The target is a Tsi6 domain-containing protein from Pseudomonas, and the sequence used here may represent just one domain of it. Its binding site is almost entirely helical, with aliphatic and aromatic side chains lying among charged and polar ones.

Target sequence: MITIRSTQMDALQRERYLKYARRLVPEVQNSCSVMVQAETENTLLEKILLNLQQAEQYGLFEDRHTKVFVECCFLLGADFHLQPDINKVLNSEGLTADMKVFQMLKKIDASFI

The binder is a 68-residue minibinder that meets this site with two helices.

Starting sequence: MSRELLEQLERFFERAYELVVEVVEDFYREVEENGGSGEDLEELRELEEEQAEYYRRFLERVRRRLAA

Backbone model:
Amino acid sequence: MITIRSTQMDALQRERYLKYARRLVPEVQNSCSVMVQAETENTLLEKILLNLQQAEQYGLFEDRHTKVFVECCFLLGADFHLQPDINKVLNSEGLTADMKVFQMLKKIDASFI
Amino acid sequence: MSRELLEQLERFFERAYELVVEVVEDFYREVEENGGSGEDLEELRELEEEQAEYYRRFLERVRRRLAA
């Protein structure tokens, strides 16, 4: 019955993910308003879900890490994490999630301002 | 870059700095409760101080742009 248990666990994870993504919508509307002001709630939810899936692929699971990642996507561009030095940090096997977040933020170049 | 975006980036990095502080405080609390390695603590503190200083400098630059 592994398939039945695996399916139940997938559904529970999906429900938790969706619940979290719905909570993030108003937070992103507030913190990233200049970038998302024209988005409907449903469109924003879909983008947030995609960003959360990307964060999970980098090993970012906790709310405090994934919220930062999601906000970077809206403030800096959906592909910010593909910049070579940022992507290298996010793919590092030797960094904790805390350090991945701290180091990726450090790689956001001051010349951006 | 618009003033509005600069203001949102300022608030974003303020929250990032707060996150660094929270993580450091939680980690020291755990070590105090569990008698963690002083060698690991020293290395972590140095690294976290470097990260916090970077965010502080970034915020100062953003704030100067906003004041101009």
């Amino acid at each position: 019955m592994i398939t039945i248990r695996s399916t139940q666990m997938d559904a529970l994870q999906r429900e938790r993910y969706l619940k979290y993504a719905r909570r993030l919508v108003p937070e992103v509307q507030n913190s990233c308003s200049v970038m998302v002001q024209a988005e409907t709630e449903n469109t924003l939810l879909e983008k947030i879900l995609l960003n959360l899936q990307q964060a999970e692929q980098y090993g970012l699971f906790e709310d405090r890490h994934t919220k930062v990642f999601v906000e970077c996507c809206f403030l800096l561009g959906a592909d910010f994490h593909l910049q070579p030095d940022i992507n290298k940090v996010l793919n590092s096997e030797g960094l904790t999630a805390d350090m991945k977040v701290f180091q990726m933020l450090k790689k956001i170049d001051a010349s951006f301002i | 870059m618009s003033r509005e975006l600069l203001e949102q980036l300022e608030r974003f990095f303020e929250r990032a700095y707060e996150l660094v502080v929270e993580v450091v405080e939680d980690f020291y609390r755990e070590v105090e409760e569990n008698g963690g390695s002083g060698e690991d603590l020293e290395e972590l503190r140095e690294l976290e101080e470097e990260q916090a200083e970077y965010y502080r400098r970034f915020l100062e630059r953003v704030r100067r742009r906003l004041a101009a």

All the structures and binding outcomes that follow are computed predictions, not measurements. Each step alters the best design so far, called the baseline, and is judged against it.

## Step 1: Gln51 to Met

When Gln51 to Met is introduced, the predicted complex is about as tight as before. Both side chains reach from the binder's second helix to target Phe102, so removing the amide brings this position no new partner. The starting design remains the baseline.

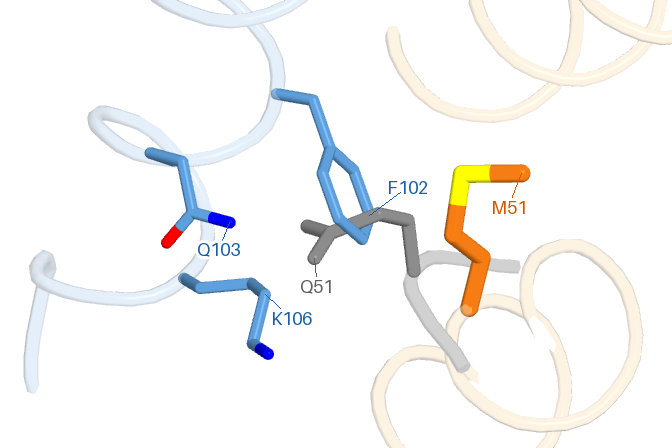
Gln51 to Met near target Phe102, Gln103 and Lys106, with the old side chain gray, the new one orange and target residues blue. These views use one predicted model apiece and draw its polar contacts as dashes; the description keeps to bonds found in a majority of the models.

## Step 2: Phe13 to Met

If Phe13 is changed to Met, the variant is expected to roughly match the baseline. The ring, on the first helix, rests against target Leu105 and Ile108, whereas methionine finds no lasting contact. Binder Ala16 now reaches target Leu105, which may offset the loss. Phe13 stays.

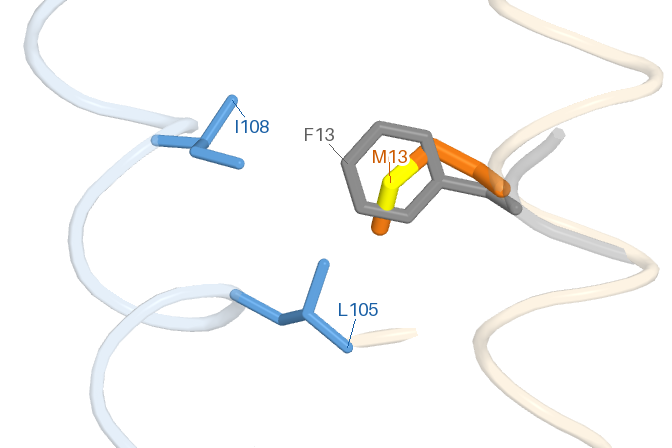
Phe13 to Met, with target Leu105 and Ile108.

## Step 3: Gln8 to Met

The predicted affinity of the Gln8 to Met variant falls sharply. Gln8, on the first helix, lies against target Cys32 and Val34 and hydrogen-bonds to the backbone of Ser33 and Val34, as well as to the Ser33 side chain. Methionine is similar in size but lacks the amide that makes these bonds. Their loss probably explains why the variant cannot be placed reliably on the target, and the change is dropped.

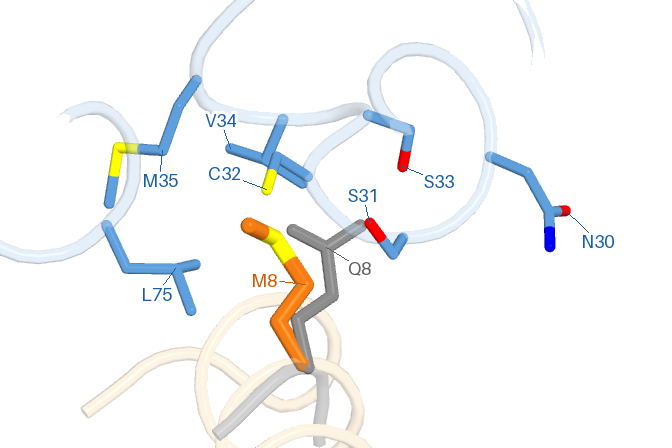
Gln8 to Met, with target Cys32, Ser33 and Val34.

## Step 4: Asp26 to Gln and Gln51 to Leu

Set against the baseline, the variant with Asp26 to Gln and Gln51 to Leu is predicted to bind about equally well. Asp26, on the first helix, only grazes target Arg64, and glutamine there has no consistent partner. Leu51 takes over the contact with target Phe102. Neither change is kept.

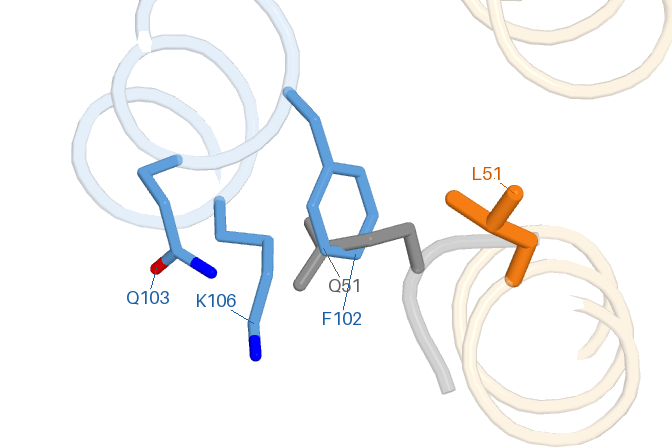
Gln51 to Leu, with target Phe102, Gln103 and Lys106.

## Step 5: Gln51 to Leu

Gln51 to Leu alone seems to leave the modelled affinity intact. Leucine touches target Phe102 just as glutamine and methionine do, which suggests that this contact is insensitive to the choice among uncharged side chains of similar size. The baseline stands.

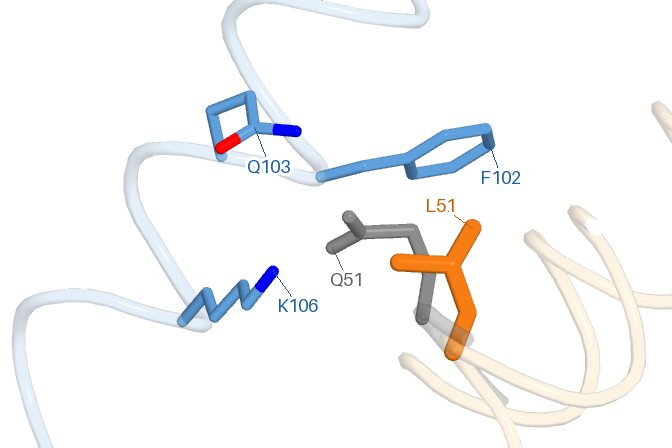
Gln51 to Leu beside target Phe102, Gln103 and Lys106.

## Step 6: Phe13 to Tyr

With Phe13 changed to Tyr, predicted binding is essentially unchanged. The ring leaves target Leu105 and Ile108 for Asp109 and Ile113, and hydrogen-bonds to the Asp109 backbone. Meanwhile, binder Met1 and Leu9 lose touch with target Phe112. The gains and losses appear to cancel, and Phe13 is retained.

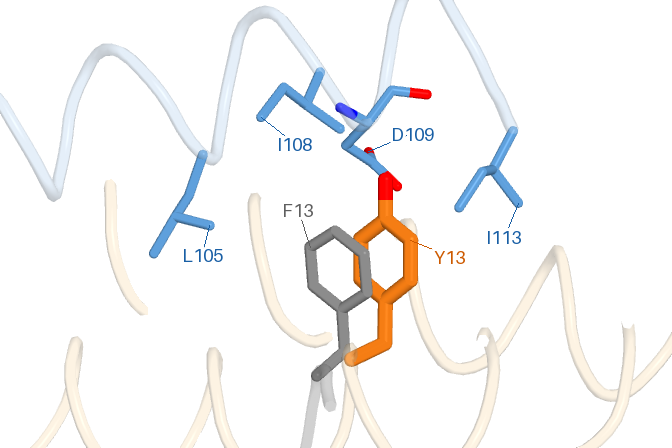
Phe13 to Tyr, with target Leu105, Ile108, Asp109 and Ile113.

## Step 7: Tyr54 to Glu

When Tyr54 to Glu is introduced, the modelled complex is weaker. Tyrosine, on the second helix, leans on target Lys106 and hydrogen-bonds to its backbone. Glutamate forms a salt bridge with that lysine, but binder Glu50 loses its own bridge to it. The binder thus seems to give up an aromatic contact merely to exchange one ion pair for another. The change is discarded.

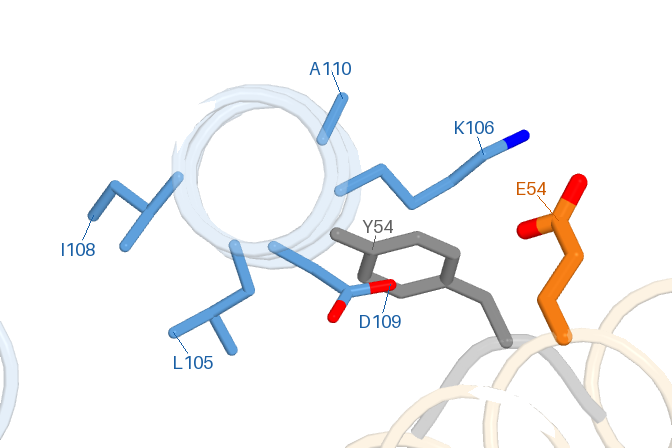
Tyr54 to Glu, with target Leu105, Lys106 and Asp109.

## Step 8: Val23 to Ile

If Val23 is changed to Ile, the variant is expected to outperform the baseline. Valine, on the first helix, touches target Asp98 and Phe102, while isoleucine touches only Asp98, so the local contacts do not explain the gain.

Elsewhere, binder Ala16 meets target Leu105, binder Leu19 meets target Val68, and binder Glu22 forms a salt bridge with target Arg64, although binder Phe13 and Tyr55 part from Leu105. The extra carbon may seat the helix more favorably. Ile23 enters the baseline.

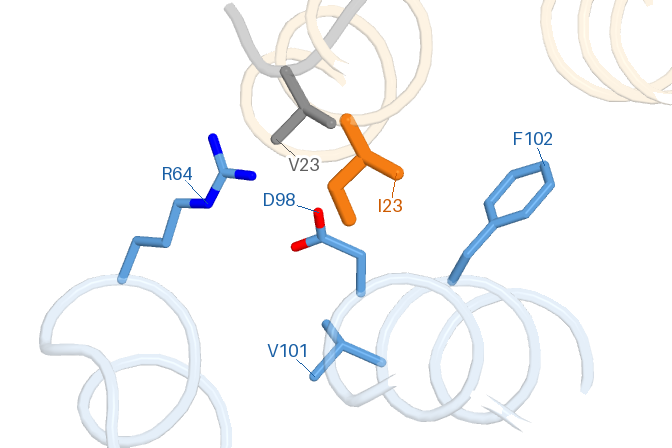
Val23 to Ile, with target Arg64, Asp98, Val101 and Phe102.

## Step 9: Tyr54 to Phe

The computed affinity of the Tyr54 to Phe variant increases. In the current baseline, tyrosine rests on target Asp109 without a hydrogen bond to the target. Phenylalanine keeps that contact and adds target Leu105. Binder Ile23 and Val24 also reach target Phe102, and binder Arg61 bonds to the Asp109 backbone.

Together with the glutamate result, this suggests that position 54 is best served by a nonpolar ring, perhaps because an unpaired hydroxyl is costly to bury. Phe54 is carried forward.

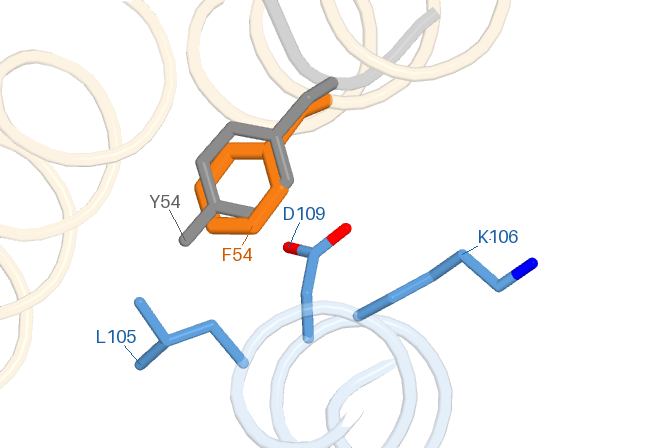
Tyr54 to Phe, with target Leu105, Lys106 and Asp109.

## Step 10: Gln8 to Tyr

Compared with the baseline, the Gln8 to Tyr variant is predicted to bind far more weakly. The ring contacts target Ser31, Cys32 and Leu75, but makes none of the hydrogen bonds to Ser33 and Val34. Aromatic packing is apparently a poor substitute for an amide that can both donate and accept bonds along a backbone. Gln8 stays.

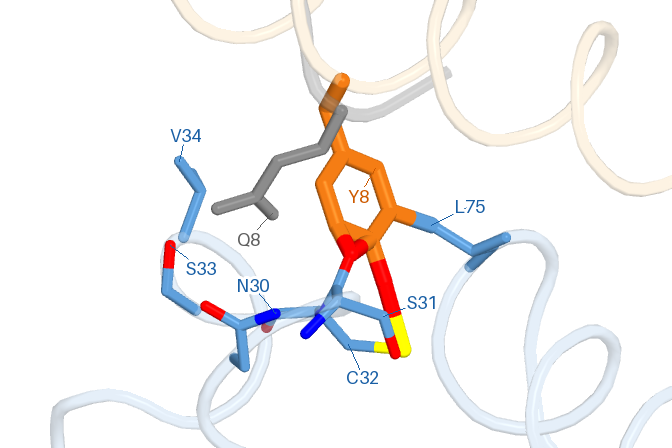
Gln8 to Tyr, with target Ser31, Cys32, Ser33, Val34 and Leu75.

## Step 11: Gln8 to Arg and Phe12 to Tyr

Gln8 to Arg with Phe12 to Tyr seems to diminish the predicted affinity greatly, and no dependable binding arrangement emerges. In the baseline, Phe12 sits one turn beyond Gln8, among target Val68, Glu71, Cys72 and Leu75. A hydroxyl may fit this largely nonpolar patch badly, and arginine may fail to reproduce the glutamine's bonds. The two effects cannot be separated, and both changes are dropped.

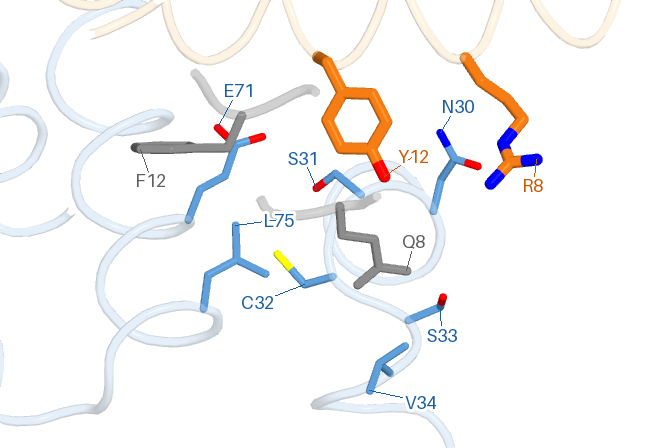
Gln8 to Arg and Phe12 to Tyr, laid onto the baseline's pose, with target Ser33, Val34, Glu71 and Leu75.

## Step 12: Gln8 to Ser and Gln51 to Arg

With Gln8 to Ser and Gln51 to Arg, predicted binding deteriorates. Serine only brushes target Ser31, Val34 and Leu75, and seems too short to make the glutamine's hydrogen bonds. Binder position 51 has marginal contact with target Phe102 both before and after. Earlier steps make position 8 the likelier cause, though neither change is tested alone. The baseline stands.

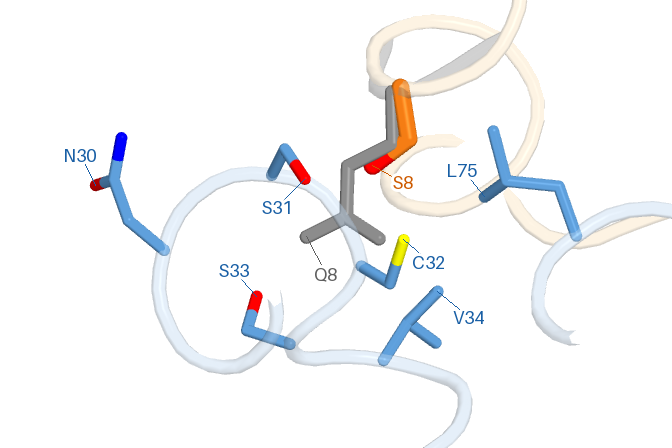
Gln8 to Ser, with target Ser31, Ser33, Val34 and Leu75.

## Step 13: Glu4 to Arg

When Glu4 to Arg is introduced, the modelled complex is about equally tight. Arginine, early in the first helix, preserves the contact with target Val34 and adds a hydrogen bond to target Gln37. Competition from water may make such a bond worth little. Glu4 is retained.

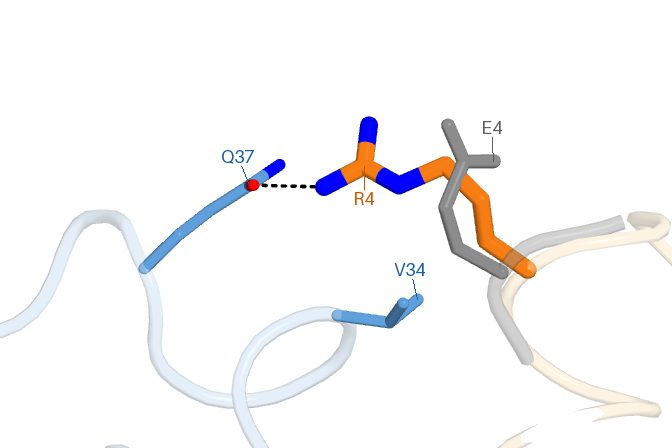
Glu4 to Arg, with target Val34 and Gln37.

## Step 14: Leu19 to Phe

If Leu19 is changed to Phe, the baseline is expected to remain the better binder. Leucine, on the first helix, touches target Arg64 and Val68. Phenylalanine loses Val68 but spreads across target Arg64, His65, Val101, Phe102 and Leu105, while binder Ile23 and Val24 lose their hold on Phe102. The larger ring may gain its contacts by displacing its neighbors. Leu19 stays.

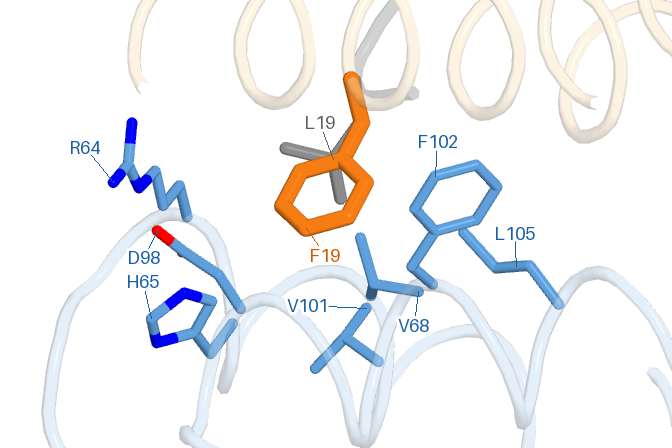
Leu19 to Phe, with target Arg64, His65, Val68, Val101, Phe102 and Leu105.

## Step 15: Arg57 to His

The predicted affinity of the Arg57 to His variant rises. Arginine, on the second helix, lies against target Asp109, Ala110 and Ile113 and forms a salt bridge with Asp109. Histidine gives up Ala110 and replaces the bridge with a hydrogen bond, while binder Glu50 gains a bond to target Gln103. The compact ring may lose less freedom on binding than the long, flexible arginine. His57 joins the baseline.

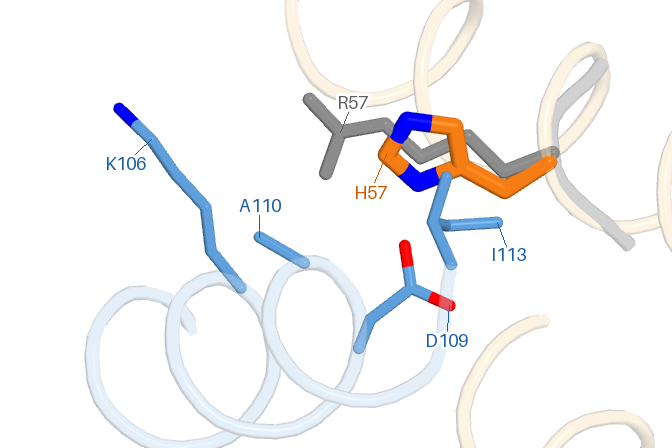
Arg57 to His, with target Asp109, Ala110 and Ile113.

## Step 16: Val20 to Met and Glu43 to Leu

Against the baseline, the variant with Val20 to Met and Glu43 to Leu is predicted to bind more tightly. On the first helix, methionine keeps valine's contact with target Phe102 and extends to Leu105. On the second, Glu43 scarcely reaches target Met99, and leucine makes no persistent contact. Added hydrophobic packing by Met20 is a plausible cause, but the gain can be assigned only to the pair. Both are kept.

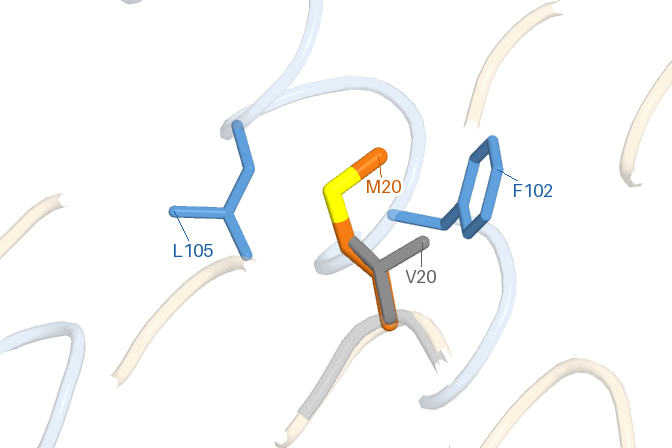
Val20 to Met, with target Phe102 and Leu105.

## The resulting design

The best design combines Val20 to Met, Val23 to Ile, Glu43 to Leu, Tyr54 to Phe and Arg57 to His, and is predicted to bind far better than the starting design.

Final sequence: MSRELLEQLERFFERAYELMVEIVEDFYREVEENGGSGEDLELLRELEEEQAEFYRHFLERVRRRLAA

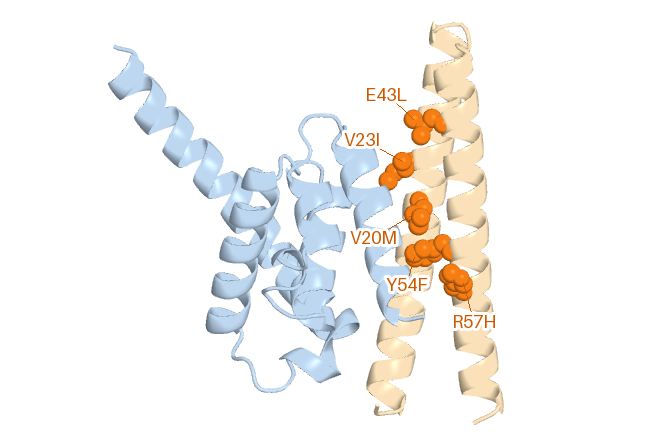
The final complex, with the target pale blue, the binder pale orange and the changed side chains as orange spheres.

The predictions favor, most clearly, glutamine at binder position 8, where it hydrogen-bonds to target Ser33 and Val34. Every variant that replaces it fares worse. Nearby, the best design retains Phe12 against target Val68, Cys72 and Leu75, and its Arg15 and Glu22 pair with target Glu71 and Arg64, respectively.

Around target Phe102 and Leu105, the predictions favor nonpolar binder side chains: isoleucine at 23, phenylalanine at 54 and, in company with Leu43, methionine at 20. Histidine at binder position 57 is preferred to arginine against target Asp109. Binder positions 4, 13 and 51 tolerate the single changes tried without gaining from them. The changes to avoid are removing the amide at 8, enlarging the leucine at 19 to an aromatic ring, and putting a negative charge at 54.